Q: The target is a cupin type-2 domain-containing protein from a Dehalococcoidia bacterium.

Target sequence: MRIIRQPDVPKEEATNRAIFFGGRVFSQGFVDSNSSKFFNMAVVSFEKGARNKFHVHSSDQILYVTDGTGIVATEDQEHIVSSGTTIHVPAGEKHWHGATGNSEFAHITITSVGSTTEIL

Starting minibinder: GLSPAEEEAELEQLFRMYRRFQRRRVERRRESDISYDEAAAEALAQMSGEELELFLRLYARYGEYVQPAQ

In silico complex, binder last:
């Protein structure tokens, strides 16, 4: 059994990854392929204005908003989301998400080990 | 150099190869209870020499567009 408090995990800057633009982005990893055969789990934190590009995952993805206000979008719709919101993104669905221009935004992300991300 | 359409086609090919590689990697790890890194080596070893050369070339050029999920 591993018990991990979020404040004890350093935020690592992810801003320079090709998927992100518009501001700084940070990641905190909790569960990955070294500790699980099945789940990746991390918290991703977006400074205001930061977003990812349209992308797909090869597995389902669960997002759970922990802080602030963000936008989650498909090709057809945009949704304003805030703390306490769960978003289920089916495998293969084109989407993006990020902070609004006026708020930071943070969320848990859960995917399967071996899930791919393809930037469109 | 390559046209935008040719680059898009190469990127799509990398997407397909990378999905297949990761699927094989996960299957091997579950079947053999080996490490995730050992499973990657085994999945690469299943490729022919031509497939591996192409995969490595496309990954070198476009690898920033494929990522493990966070």
């Amino acid at each position: 059994m591993r018990i991990i408090r979020q404040p004890d995990v350093p935020k690592e800057e992810a801003t320079n990854r090709a998927i992100f633009f518009g501001g700084r982005v940070f990641s905190q990893g909790f569960v990955d392929s070294n500790s699980s055969k099945f789940f990746n789990m991390a918290v991703v934190s977006f400074e205001k204005g930061a977003r990812n590009k349209f992308h797909v995952h090869s597995s389902d993805q669960i997002l759970y908003v922990t802080d602030g206000t963000g936008i989650v979008a498909t090709e057809d719709q945009e949704h304003i989301v805030s703390s306490g919101t769960t978003i289920h993104v089916p495998a293969g669905e084109k989407h993006w998400h990020g902070a609004t221009g006026n708020s930071e935004f943070a969320h848990i992300t859960i995917t399967s080990v071996g899930s791919t991300t393809e930037i469109l | 150099g390559l046209s935008p359409a040719e680059e898009e086609a190469e990127l799509e090919q990398l997407f397909r190869m990378y999905r297949r590689f990761q699927r094989r990697r996960v299957e091997r790890r579950r079947e053999s209870d080996i490490s995730y890194d050992e499973a990657a080596a085994e999945a690469l070893a299943q490729m022919s020499g031509e497939e591996l050369e192409l995969f490595l070339r496309l990954y070198a050029r476009y690898g920033e567009y494929v990522q493990p999920a966070q």

A: All structures and binding outcomes here are computed predictions, not measurements.

Q: After the binder edit Y36S, is binding more or less avid?

A: Far less avid, the prediction says. On helix 2, tyrosine rests against target S33 and V113 and hydrogen-bonds to the G114 backbone. Serine yields no reliable pose, probably because it cannot fill the ring's space. The start remains the baseline.

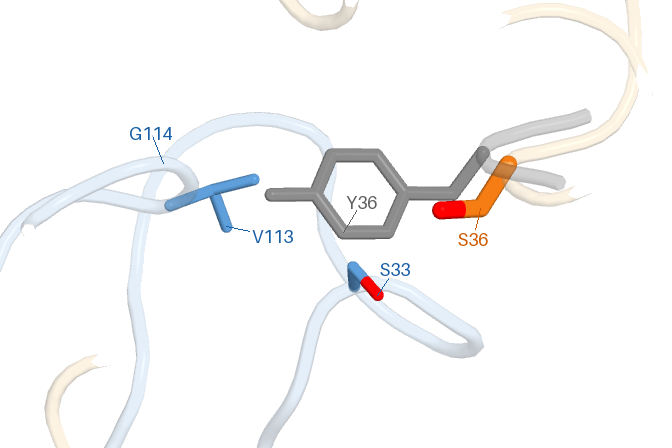
Y36S beside target S33, V113 and G114, with the old side chain gray, the new orange and target residues blue. The close-ups each come from a single predicted structure, whose polar contacts are dashed; only those that persist from model to model count as bonds in the text.

Q: Is binding lost with Q70Y?

A: No, a gain is predicted. The binder's terminal glutamine only hydrogen-bonds to target R17. Tyrosine keeps that bond and nestles against target A14, I19, F20 and V44, while its backbone bonds to Q61 and H97. This nonpolar patch seems to suit a ring. Q70Y joins the baseline.

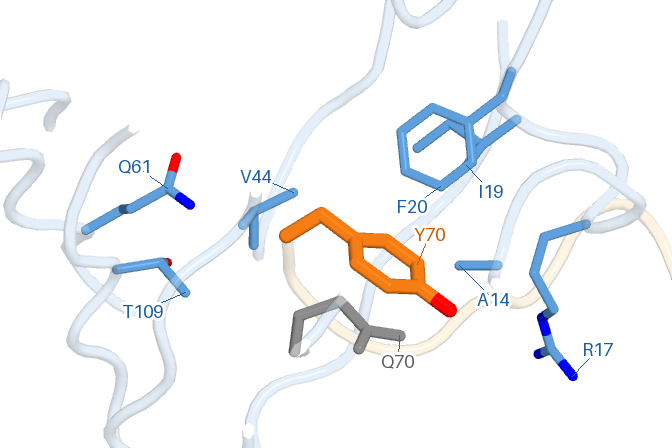
Q70Y among target A14, R17, I19, F20 and V44, with the old binder overlaid on the new pose.

Q: Does Y65M raise binding?

A: It doesn't; predicted binding is flat. Either residue on helix 3 touches target I119 and pairs with it through a backbone hydrogen bond, which needs no particular side chain. The baseline keeps tyrosine.

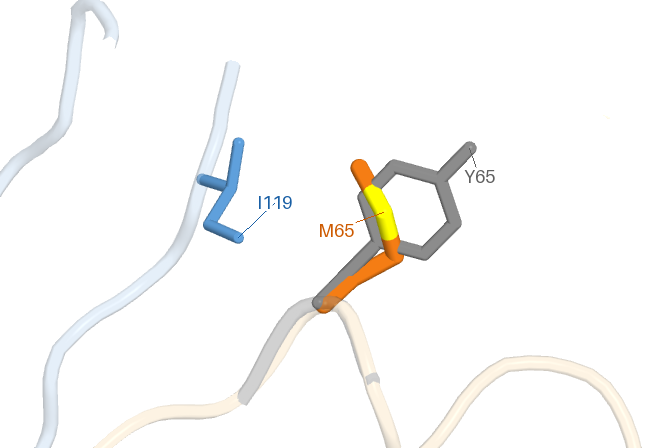
Y65M beside target I119.

Q: Is binding tighter or looser after F15V/Q22R/E64Q?

A: Much looser in the model, with no dependable pose, so the baseline stands. On helix 1, F15 leans on target E118, and Q22 on target G114 and T116; binder E64 only grazes the surface. Valine may be too short or arginine too bulky, but their effects cannot be separated.

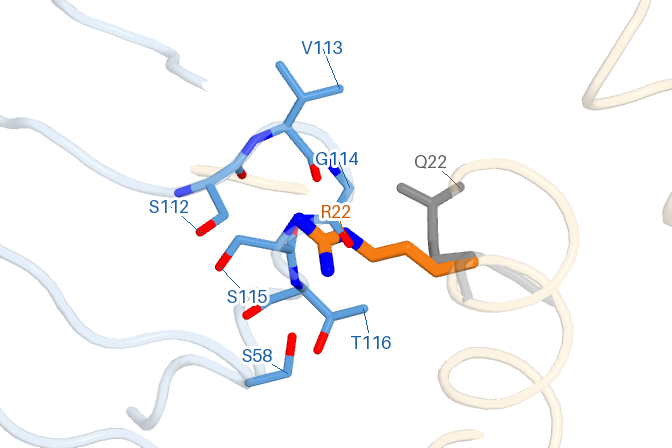
Q22R near target G114, S115 and T116, with the variant overlaid on the earlier pose.

Q: Is binding lost with E8Q/R29H/A69S/Y70Q?

A: No, it's predicted to be preserved. Binder position 70 gives up its nonpolar contacts, but neighboring S69 adds hydrogen bonds to target H57, S115 and T117, perhaps compensating. Binder H29 stays against target K37 while losing arginine's bonds to the S33 and S36 backbones. Position 8 makes no lasting contact. The baseline is unchanged.

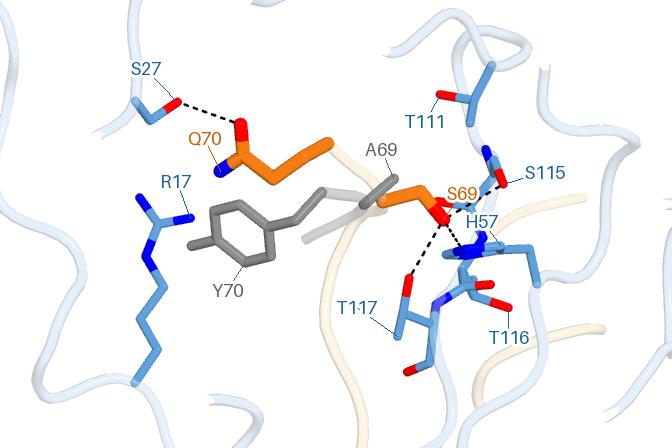
Y70Q/A69S among target R17, S27, H57, S115 and T117.

Q: Say whether R20E/R29Y/S35T raises binding.

A: It does, by prediction, and all three edits enter the baseline. On helix 1, Y29 keeps arginine's bond to the target S33 backbone and lays its ring against S33, K37 and V113. Binder D33 loses its salt bridge to target K37, but the binder backbone now bonds to that lysine. Positions 20 and 35 lack stable contacts, making Y29 the likely, though unproven, contributor.

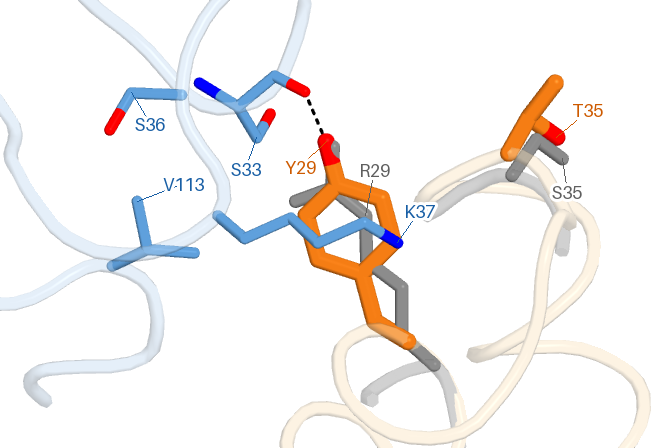
R29Y/S35T with target S33, S36, K37 and V113.

Q: After V26I/Y29I/E64N/Y70K, is binding more or less avid?

A: Far less avid, as computed, and no convincing pose emerges. Binder V26 and E64 have modest contacts, whereas Y29 and Y70 supply both packing and hydrogen bonds. Removing both rings plausibly loosens two separate footholds. The baseline stays.

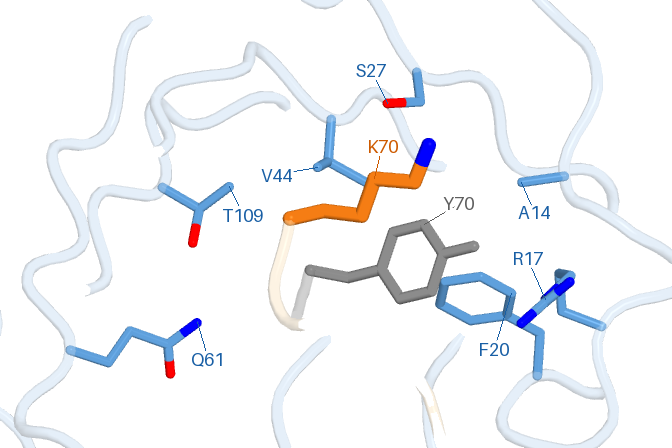
Y70K near target R17, F20 and V44, with the variant overlaid on the earlier pose.

Q: Is binding lost with Y29F/S32L/Y65E/Y70Q?

A: Yes, predicted binding declines sharply, leaving the pose uncertain. Binder position 29 loses its hydroxyl, loop position 32 turns nonpolar, 65 brings charge beside target I119, and 70 loses its ring. Y70Q was tolerated alongside S69, which is absent here, but no single edit can be blamed. None is kept.

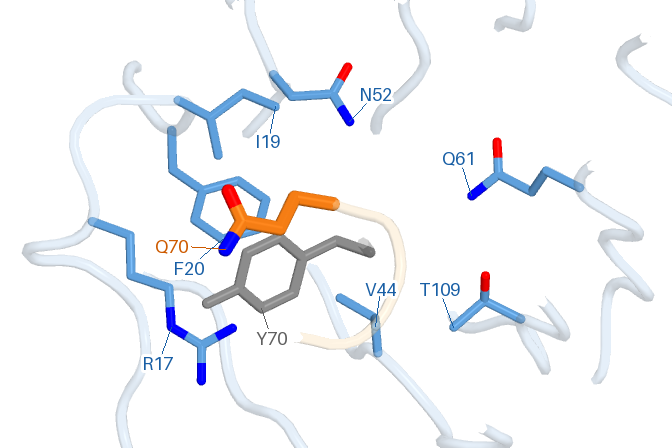
Y70Q among target R17, I19, F20 and V44.

Q: Does Y36F/Y65H/Y70K raise binding?

A: It doesn't; it lowers predicted binding. Binder F36 still meets target S33 and V113, though without the G114 hydrogen bond, and binder H65 retains the backbone pairing with target I119. Lysine at 70 trades nonpolar packing for a positive charge near target R17, so repulsion may contribute. The baseline holds.

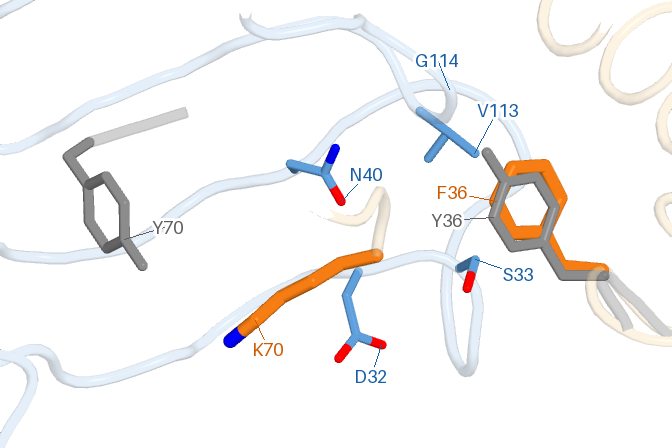
Y70K/Y36F with target S33, V113 and G114, the old binder overlaid on the new pose.

Q: Is binding stronger or weaker after Q67F?

A: Weaker, the model suggests. In the binder's tail, phenylalanine keeps glutamine's contacts with target I19, T117 and I119, but touches R17 without hydrogen-bonding to it. Lost polarity or added bulk may be the cost. Glutamine stays in the baseline.

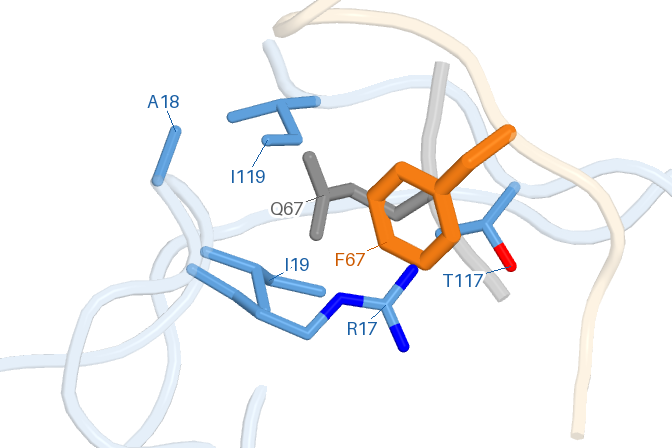
Q67F beside target R17, I19, T117 and I119.

Q: Is binding lost with F15Y?

A: No, predicted binding improves. The ring still lies against target E118, and the added hydroxyl reaches the I119 backbone. That hydrogen bond apparently outweighs contacts lost elsewhere on helix 1, including binder Q22's bond to target G114. F15Y joins the baseline.

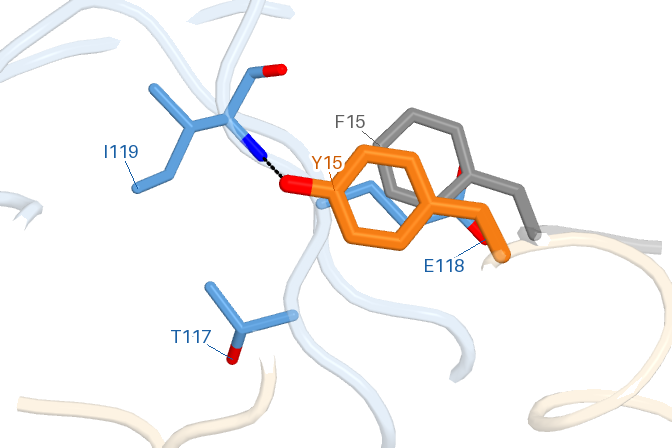
F15Y beside target T117, E118 and I119.

Q: Say whether Q46E raises binding.

A: It doesn't; computed binding is about level. Neither residue at this helix 2 position makes lasting contact with the target, so the charge probably goes unfelt. The edit is dropped.

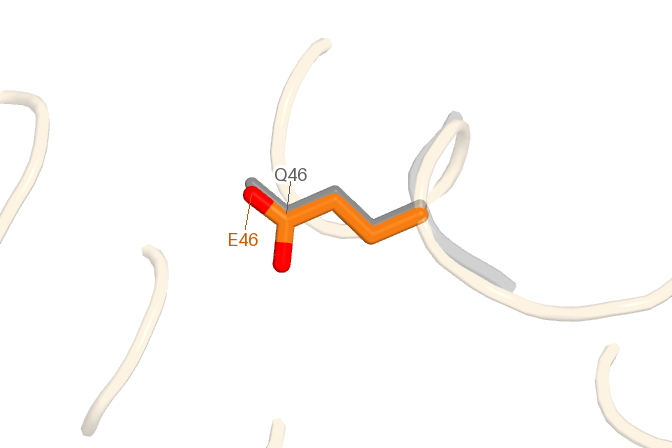
Q46E, with no target residue close enough to draw.

Q: After E8Q/E12R/A40G/Q67T, is binding more or less avid?

A: More avid, by prediction, and this becomes the baseline. On helix 1, the longer R12 hydrogen-bonds to the target I119 backbone, where glutamate had no stable contact. In the tail, compact T67 fits against target I19, T117 and I119, whereas glutamine in the preceding baseline meets only I19. Either could help; positions 8 and 40 stay off the interface. The gain comes despite binder Y36 losing its bond to target G114.

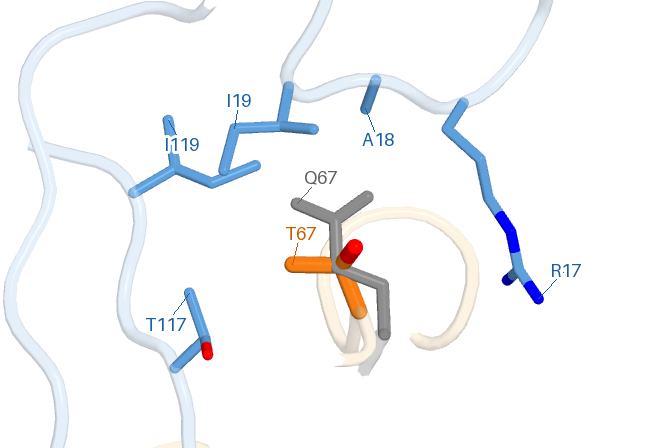
Q67T beside target I19, T117 and I119.

Q: Is binding lost with Y15K/Y36S/Y70M?

A: Yes, modelled binding falls steeply, with no trustworthy pose. The edits remove rings from target E118, from S33 and V113, and from the patch around F20. Y36S alone was already very damaging, so the others' share is unclear. The baseline keeps all three tyrosines.

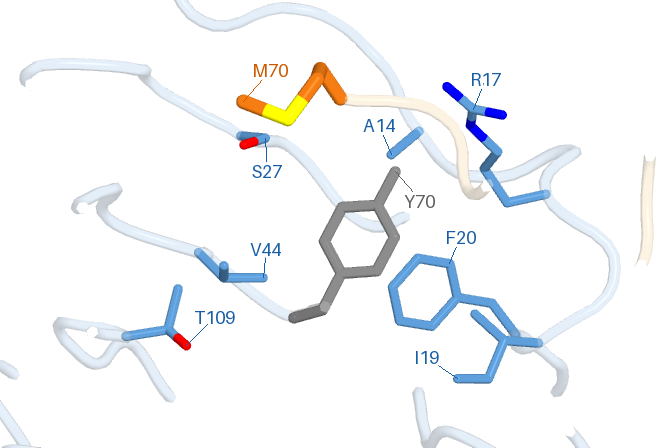
Y70M near target I19, F20 and V44, with the variant overlaid on the earlier pose.

Q: Does Y29F/E64G/V66I/Y70R raise binding?

A: It doesn't; binding is expected to drop. Binder F29 keeps its packing but cannot bond to the target S33 backbone. Arginine at 70 abandons the nonpolar patch and touches only target T109. Those losses seem likelier causes than binder positions 64 and 66, which hardly reach the target. The baseline stands.

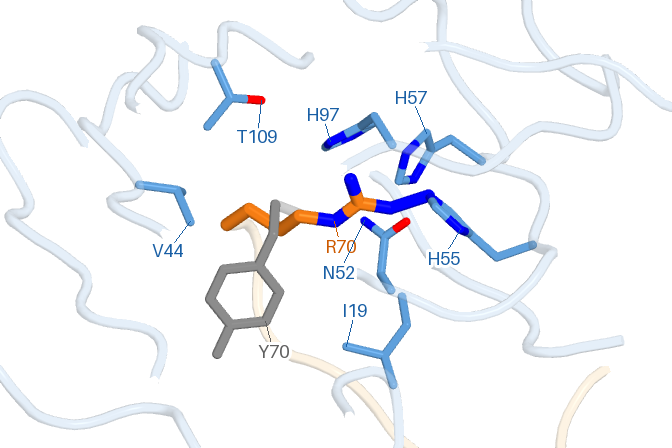
Y70R among target I19, V44, H97 and T109.

Q: Is binding tighter or looser after P68S?

A: Far looser, as predicted, so proline stays. It rests on target R17, whereas serine instead bonds through its backbone to T117. Binder Y15 also loses its bond to target I119, and binder R19 its salt bridge to target E118. Proline's rigidity may hold the tail in a shape that supports the wider interface.

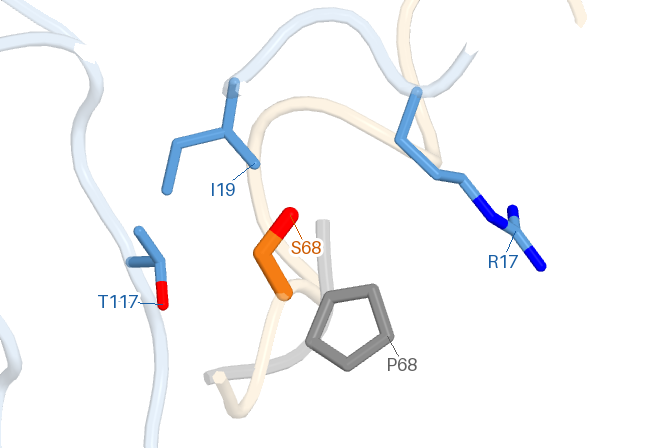
P68S near target R17, I19 and T117.

Q: Which design is best overall?

A: The one carrying E8Q/E12R/F15Y/R20E/R29Y/S35T/A40G/Q67T/Q70Y, with a confidently modelled interface and far better predicted binding than the start.

Its sequence: GLSPAEEQAELRQLYRMYREFQRRRVERYRESDITYDEAGAEALAQMSGEELELFLRLYARYGEYVTPAY

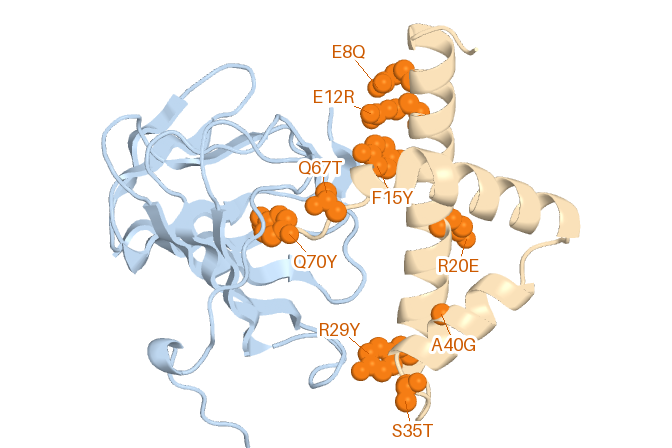
The final complex, with the target pale blue, the binder pale orange and side chains that differ from the start as orange spheres.

Q: What does this target want from a binder?

A: The predictions favor tyrosines that combine packing with hydrogen bonding: at binder position 70 for the target's nonpolar patch and R17, at 15 for target E118 and I119, and probably at 29 for target S33 and K37. Position 36 seems to need its ring against target V113 more than its hydrogen bond.

In the tail, they favor proline at 68 and perhaps compact threonine at 67, while 65 on helix 3 tolerates methionine. Binder R12 and R19 add polar links to target I119 and E118. They disfavor serine at 36 or 68, phenylalanine at 67 and, judging only from combined edits, positive charge at 70.